# Reshaping a two-helix minibinder against a bacterial DNA ligase

The target, a bacterial ATP-dependent DNA ligase (possibly just one domain of it): MKFKCENQQEFVIGGYTNPQGERKGFGALLIGFYDQEGLQYAGKVGTGFTDSMLQKIKTDMTEVAQENCPFQHPGSLPSKEVHWLQPKMVCEVAFTEWTKTNKLRHPRFLGLRKDKPAKKVVKEM

The starting design, a 64-residue minibinder: DIFEYLDEQEDEAYKIVKNIIQELAEEIGDEEKAKELQRYQYDMIFSIFNSLENEAEEILEENQ

Predicted structure:
Amino acid sequence: MKFKCENQQEFVIGGYTNPQGERKGFGALLIGFYDQEGLQYAGKVGTGFTDSMLQKIKTDMTEVAQENCPFQHPGSLPSKEVHWLQPKMVCEVAFTEWTKTNKLRHPRFLGLRKDKPAKKVVKEM
Amino acid sequence: DIFEYLDEQEDEAYKIVKNIIQELAEEIGDEEKAKELQRYQYDMIFSIFNSLENEAEEILEENQ
């Protein structure tokens, strides 16, 4: 008996946290999706990165930094320092399911996507 | 606030694991193996606390 393939879809990268300990680049990505109200926060992804990915993604992120939070409803965001980004970078994330509060269970980073406009990234489930 | 408490505990967990792995690295004398173990344990810490944050959020939403 076989159960449960992972879901996966694209998300917009809206920010990142500082790395912990000896980790390079960043700690976690803050990701989201668009609806009619704007960019909605879908949680953090902090696993699925190789060391080379951490450095490359960090370099790309510094080029799109901004002062303001791009997420429409920031109330559920981490209390730690976040480095905000212009909502232009898109990634693909695998996860097991959506929570009732629009966060991802067991998220895993799969890679950057450069072929999809960020504003076309919506919740697919 | 439970979310602030979780963030504080997560930070402490990273410090604890870092110290344990430093001690292990000194015992075995293998810096590269210690780095590999640390990365693996840090991924586990993130996963545990991210899951707890999600569960806490859902519980609080259900009790409103």

The site ran across the target's strands, from the loops carrying Q20 and K80, past the K44 to T47 stretch, to a basic patch of K100, K103 and R105. The binder's helix 1 met those loops, while helix 2 lay over the middle and brought a row of glutamates to the patch.

All structures and outcomes here were computed, and none was measured in an experiment. Each round made its swaps on the running best, initially the starting design.

## Helix 2, the strands and the basic patch

Round 1 swapped E to S at position 57 and E to N at position 58, and computed binding fell far below the running best. The glutamates had formed salt bridges with the target's K103 and R105, respectively, which shorter, neutral side chains cannot do. The variant had no reliable pose, so its contacts were unknown.

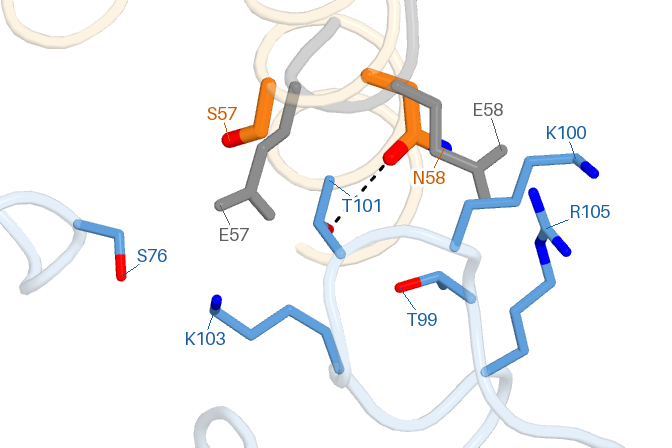
The swaps at 57 and 58, with old side chains gray, new ones orange, and target residues including K103 and R105 blue. Only one of the repeated predictions is pictured each time, with dashes for its possible hydrogen bonds; the discussion ignores those that don't recur across predictions.

With Q to I at position 38 and F to Y at position 46 in round 2, predicted association deteriorated sharply. Q38 had only grazed the target, whereas F46 had lain against target residues K44 through T47. Tyrosine's hydroxyl may have fitted poorly there, but the paired swaps and uncertain pose left that open.

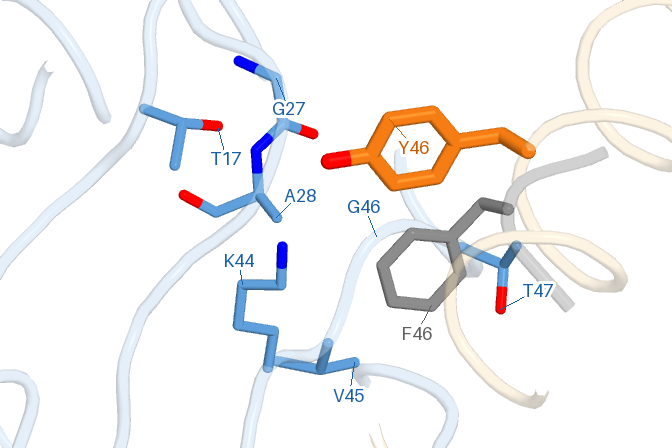
F to Y at position 46, beside the target's K44, V45, G46 and T47.

Round 3 tried E to K at position 57, E to N at position 58 and E to D at position 61. Predicted affinity worsened greatly, and the binder could not be placed with confidence. Both salt bridges tested in round 1 lost their acids again, and a lysine now stood where the target's K103 might repel it.

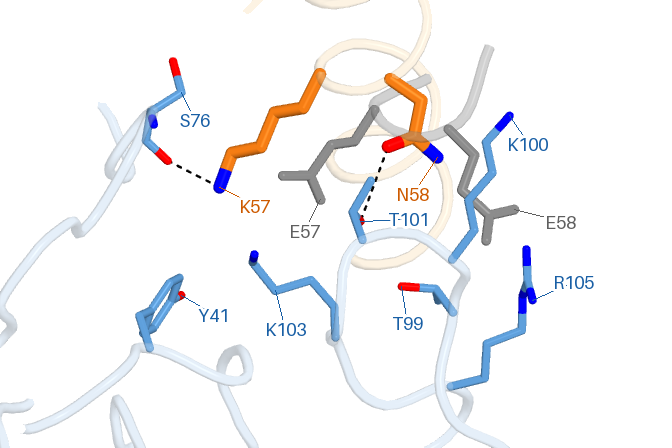
The swaps at 57 and 58, near the target's T101, K103 and R105.

## Helix 1's loop contacts and the edges of helix 2

The round 4 variant, D to E at position 7 and R to M at position 39, was predicted to bind about as strongly as the running best. E7 kept hydrogen bonding to the target's S79, though the binder's E10 lost its salt bridge to K80. Methionine gave up a salt bridge with the target's D51 but also removed a positive charge near its R23, possibly an even trade.

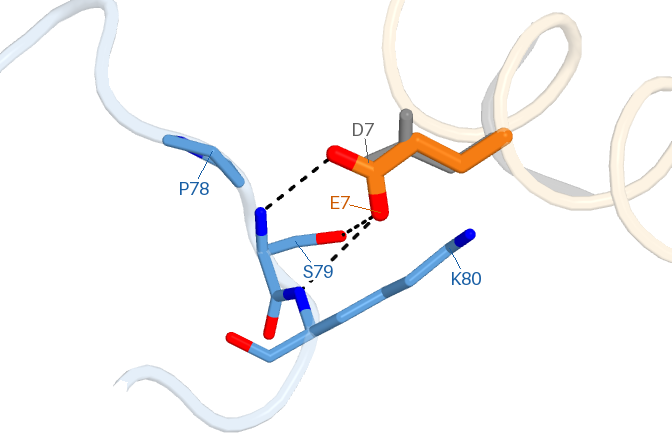
D to E at position 7, beside the target's P78, S79 and K80.

Round 5 combined Y to H at position 14 with I to M at position 21. Computed binding improved, making this the running best. Tyrosine had simply rested against the target's Q20; histidine, with its ring nitrogens, also hydrogen bonded to it, as the binder's D11 now did. Position 21 had no lasting target contact either way, so histidine seemed the likelier contributor.

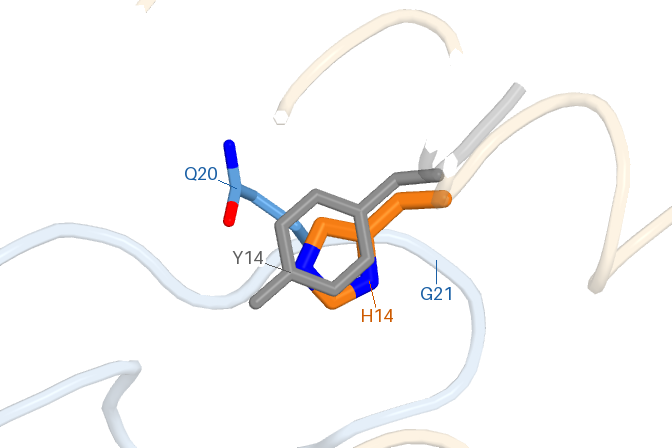
Y to H at position 14, beside the target's Q20 and G21.

With Q to Y at position 38 and E to M at position 57 in round 6, modelled association weakened badly. M57 still touched the target's K103 but lost both the salt bridge and the hydrogen bond to T101. The binder's D7 and E10 also lost polar contacts with the target's S79 and K80. New hydrogen bonds, including Y38's to the target's E22 backbone, apparently could not compensate.

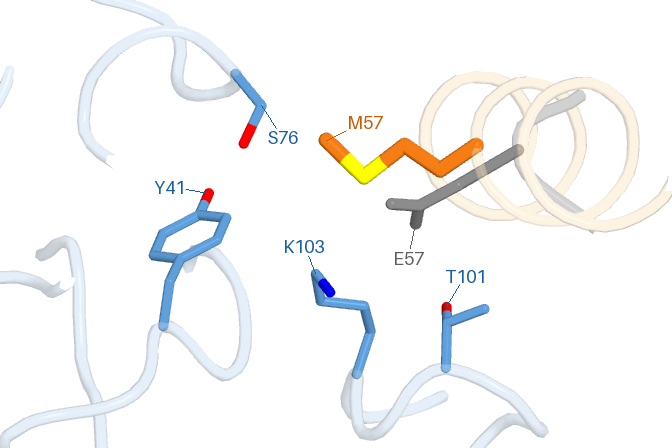
E to M at position 57, near the target's T101 and K103.

Round 7 tested D to E at position 7 alone, and predicted affinity was maintained. The longer acid still hydrogen bonded to the target's S79 and leaned on P78 instead of K80. The binder's E10 again lost its salt bridge, suggesting that contact was dispensable.

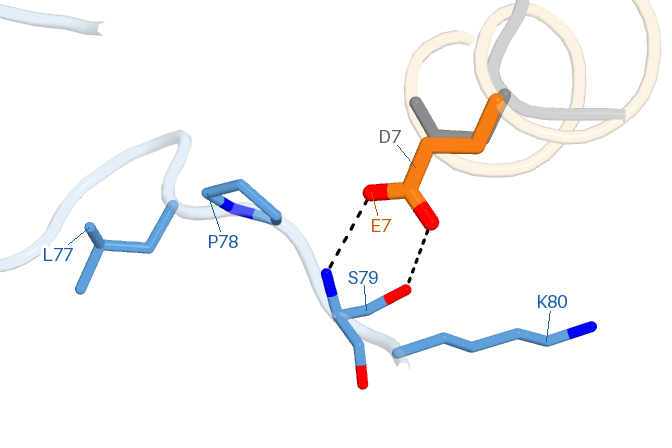
D to E at position 7, along the target's L77 to K80.

Round 8 made three swaps: D to Q at position 11, N to S at position 50 and E to Q at position 61. The variant was expected to bind less strongly than the running best. D11 had hydrogen bonded to the target's Q20 and paired with its K80; neutral glutamine did neither, and the binder's D7 lost hold of that same K80 loop. Contacts at 50 and 61 changed little, making position 11 the main suspect.

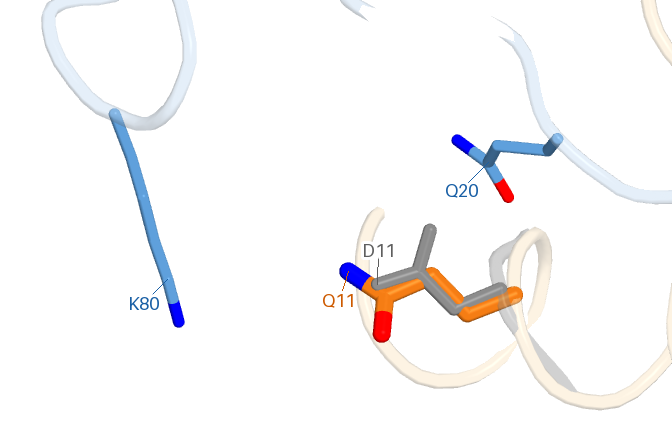
D to Q at position 11, with the target's Q20 and K80.

## The central aromatics and the surrounding charges

Round 9 brought D to E at position 11, Y to K at position 42 and F to L at position 46. Computed binding dropped steeply, with no trustworthy pose. Y42 had packed against the target's Q20 and R23, and F46 against its K44 to T47 stretch. Losing both flat rings, and putting lysine near R23, plausibly undermined the fit.

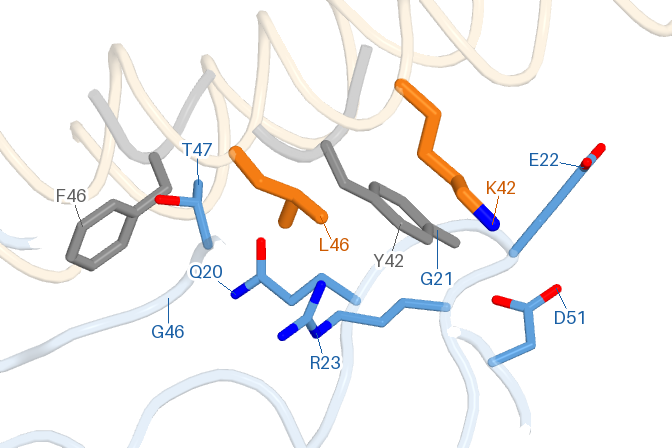
The swaps at 42 and 46, near the target's Q20, R23, G46 and T47.

With R to M at position 39 alone in round 10, predicted association held. In this running best, arginine only brushed the target's D51, and methionine made similarly faint contact with D51 and E22. There seemed little to lose.

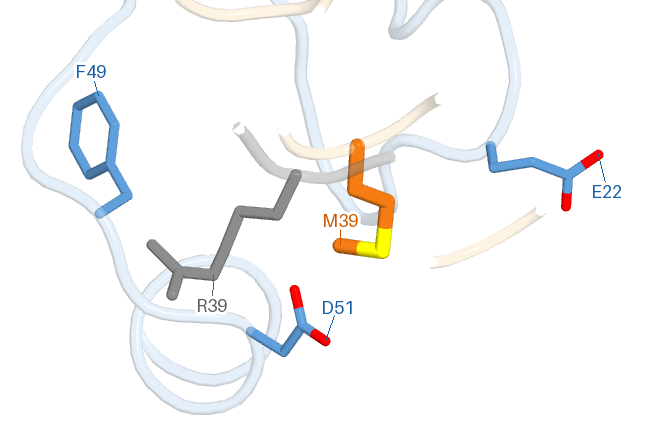
R to M at position 39, with the target's E22, F49 and D51.

Round 11 swapped R to E at position 39, F to Q at position 46 and E to D at position 58. Predicted affinity was much worse, and no dependable pose emerged. Glutamine replaced the central ring with a polar group, while aspartate may have been too short to reach the target's K100 backbone and R105. The new acid at 39 might also have been repelled by the target's D51.

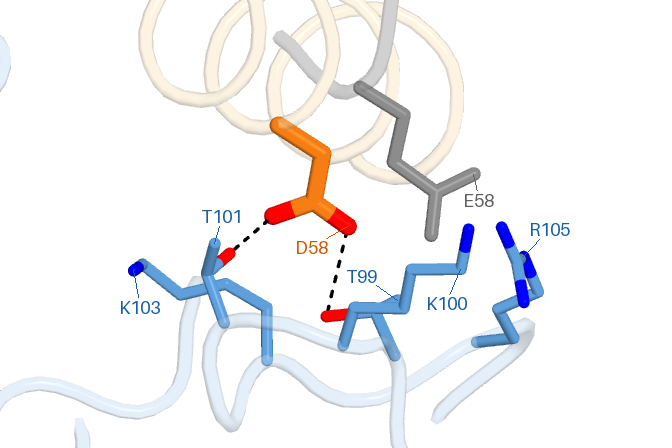
E to D at position 58, near the target's K100 and R105.

In round 12, E to R at position 10 and E to N at position 58 gave a variant predicted to bind far less strongly, again without a settled pose. The glutamates had paired with the target's K80 and R105. Earlier rounds had tolerated losing the K80 bridge, which pointed toward position 58, although an arginine facing K80 could have added repulsion.

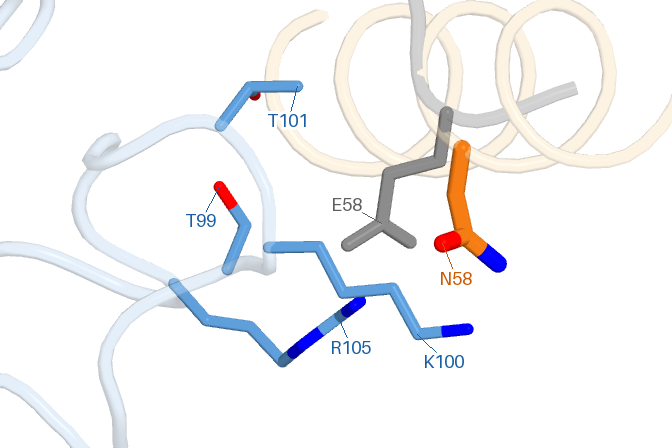
E to N at position 58, beside the target's T99, K100, T101 and R105.

## Around the target's E22 and K103

Round 13 joined D to S at position 1, K to D at position 18 and R to M at position 39. Computed binding rose, and all three were carried forward. M39 packed against the target's E22, while position 18 gave up a salt bridge to that residue and position 1 stayed out of contact. The contacts did not readily explain the gain. Since methionine alone had made no real difference, the other swaps or the combination probably mattered.

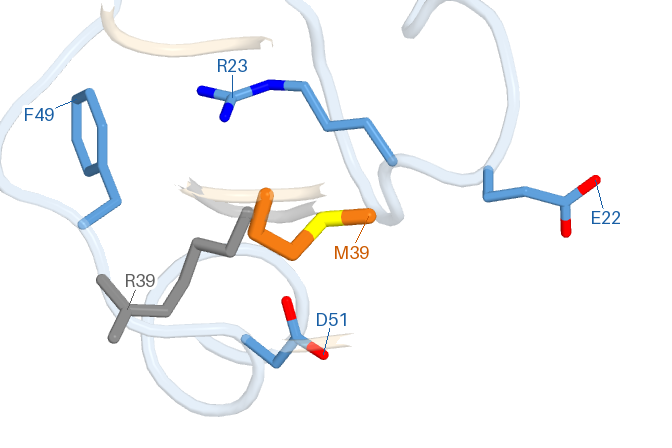
R to M at position 39, among the target's E22, R23, F49 and D51.

With N to E at position 54 in round 14, predicted association improved, giving a new running best. Asparagine had hydrogen bonded to the target's L104 backbone. Glutamate lost that bond, kept touching T99 and added packing against K103. It formed no salt bridge, but extra negative charge beside the basic patch was a plausible benefit.

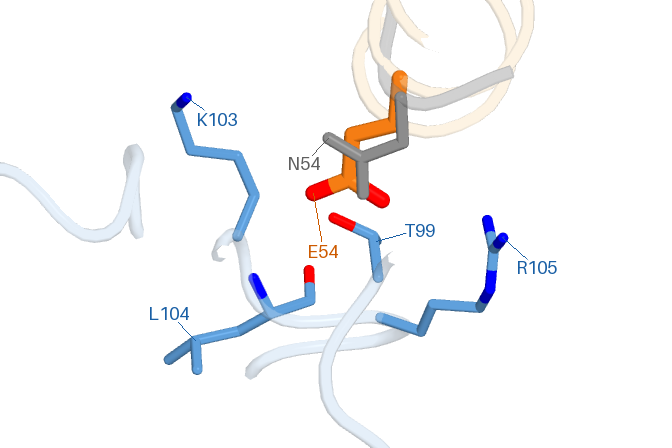
N to E at position 54, beside the target's T99, K103, L104 and R105.

## Across the site, from Q20 to T101

Round 15 tried E to D at position 10, F to A at position 46 and E to N at position 61. Predicted affinity worsened drastically, and the pose became uncertain. Alanine removed the ring that had covered the target's K44 to T47, the likeliest cause. The other swaps shortened side chains that had reached the target's Q20, K80 and T101.

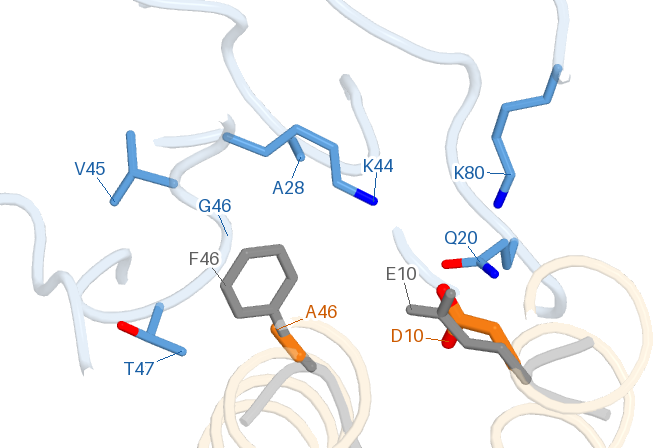
The swaps at 10 and 46, overlaid on the earlier design's pose, with the target's Q20, K80 and K44 to T47.

Round 16 introduced N to P at position 50, E to F at position 57 and E to K at position 58. The variant was expected to bind far more weakly and had no convincing pose. The acids paired with the target's K103 and R105 were gone, one replaced by a positive charge. Proline, which lacks a backbone NH, may also have disrupted helix 2.

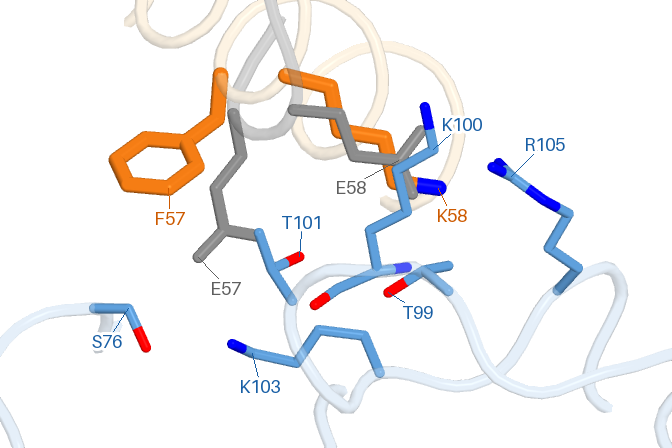
The swaps at 57 and 58, overlaid on the earlier design's pose, near the target's T101, K103 and R105.

Round 17 made the single swap H to Y at position 14, and computed binding declined. Tyrosine still touched the target's Q20 but lost the hydrogen bond, and the binder's D18 lost the contacts it had by then made with the target's E22. This isolated reversal supported histidine as a source of the round 5 gain.

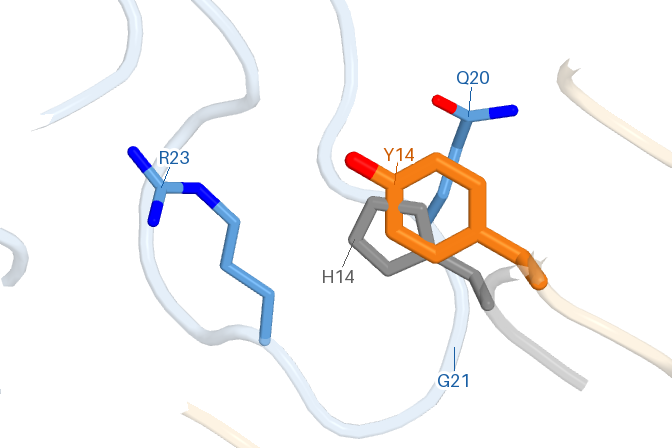
H to Y at position 14, with the target's Q20, G21 and R23.

With E to R at position 8 and E to A at position 61 in round 18, modelled association stayed about level. Position 8 made no persistent target contact. Alanine kept only a trace of the packing against the target's T101, suggesting it contributed little.

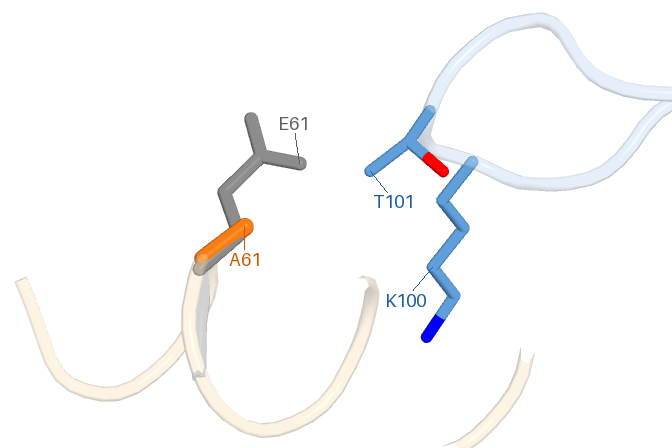
E to A at position 61, beside the target's K100 and T101.

Round 19 tested E to D at position 61 alone, and predicted affinity was essentially unchanged. Aspartate rested against the target's T101 as glutamate had. That tolerance suggested round 3's loss came from positions 57 and 58.

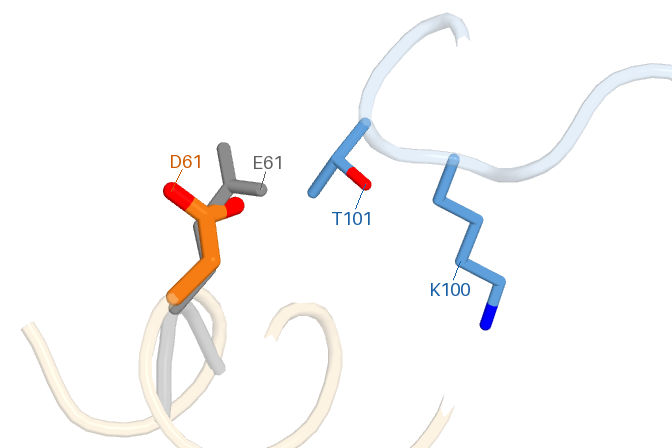
E to D at position 61, with the target's K100 and T101.

## What this target wants

The overall best was the round 14 design, which differed from the start by S1, H14, D18, M21, M39 and E54. It had a confidently modelled interface and was predicted to bind far better than the starting design.

Its sequence: SIFEYLDEQEDEAHKIVDNIMQELAEEIGDEEKAKELQMYQYDMIFSIFNSLEEEAEEILEENQ

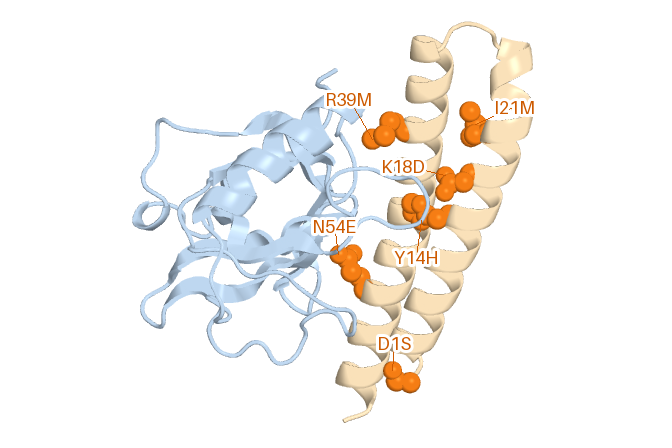
The final complex, with the target pale blue, the binder pale orange and side chains that differ from the start as orange spheres.

The predictions favored phenylalanine at binder position 46, over the target's K44 to T47, and glutamates at 57 and 58, paired with its K103 and R105. Every variant that altered one of these fared far worse, though each carried other swaps too.

Single swaps gave cleaner evidence for glutamate over asparagine at 54, beside the basic patch, and for histidine over tyrosine at 14, hydrogen bonding to the target's Q20. Keeping the binder's D11 and Y42 was favored more tentatively. Position 7 accepted either acid, 39 accepted arginine or methionine, and 61 tolerated shorter side chains.

The predictions argued against replacing the central phenylalanine, even with tyrosine, and against shortening, neutralizing or reversing the acids at 57 and 58. Overall, they favored a ring at the center, long acids facing the basic patch and hydrogen-bonding partners for the target's Q20.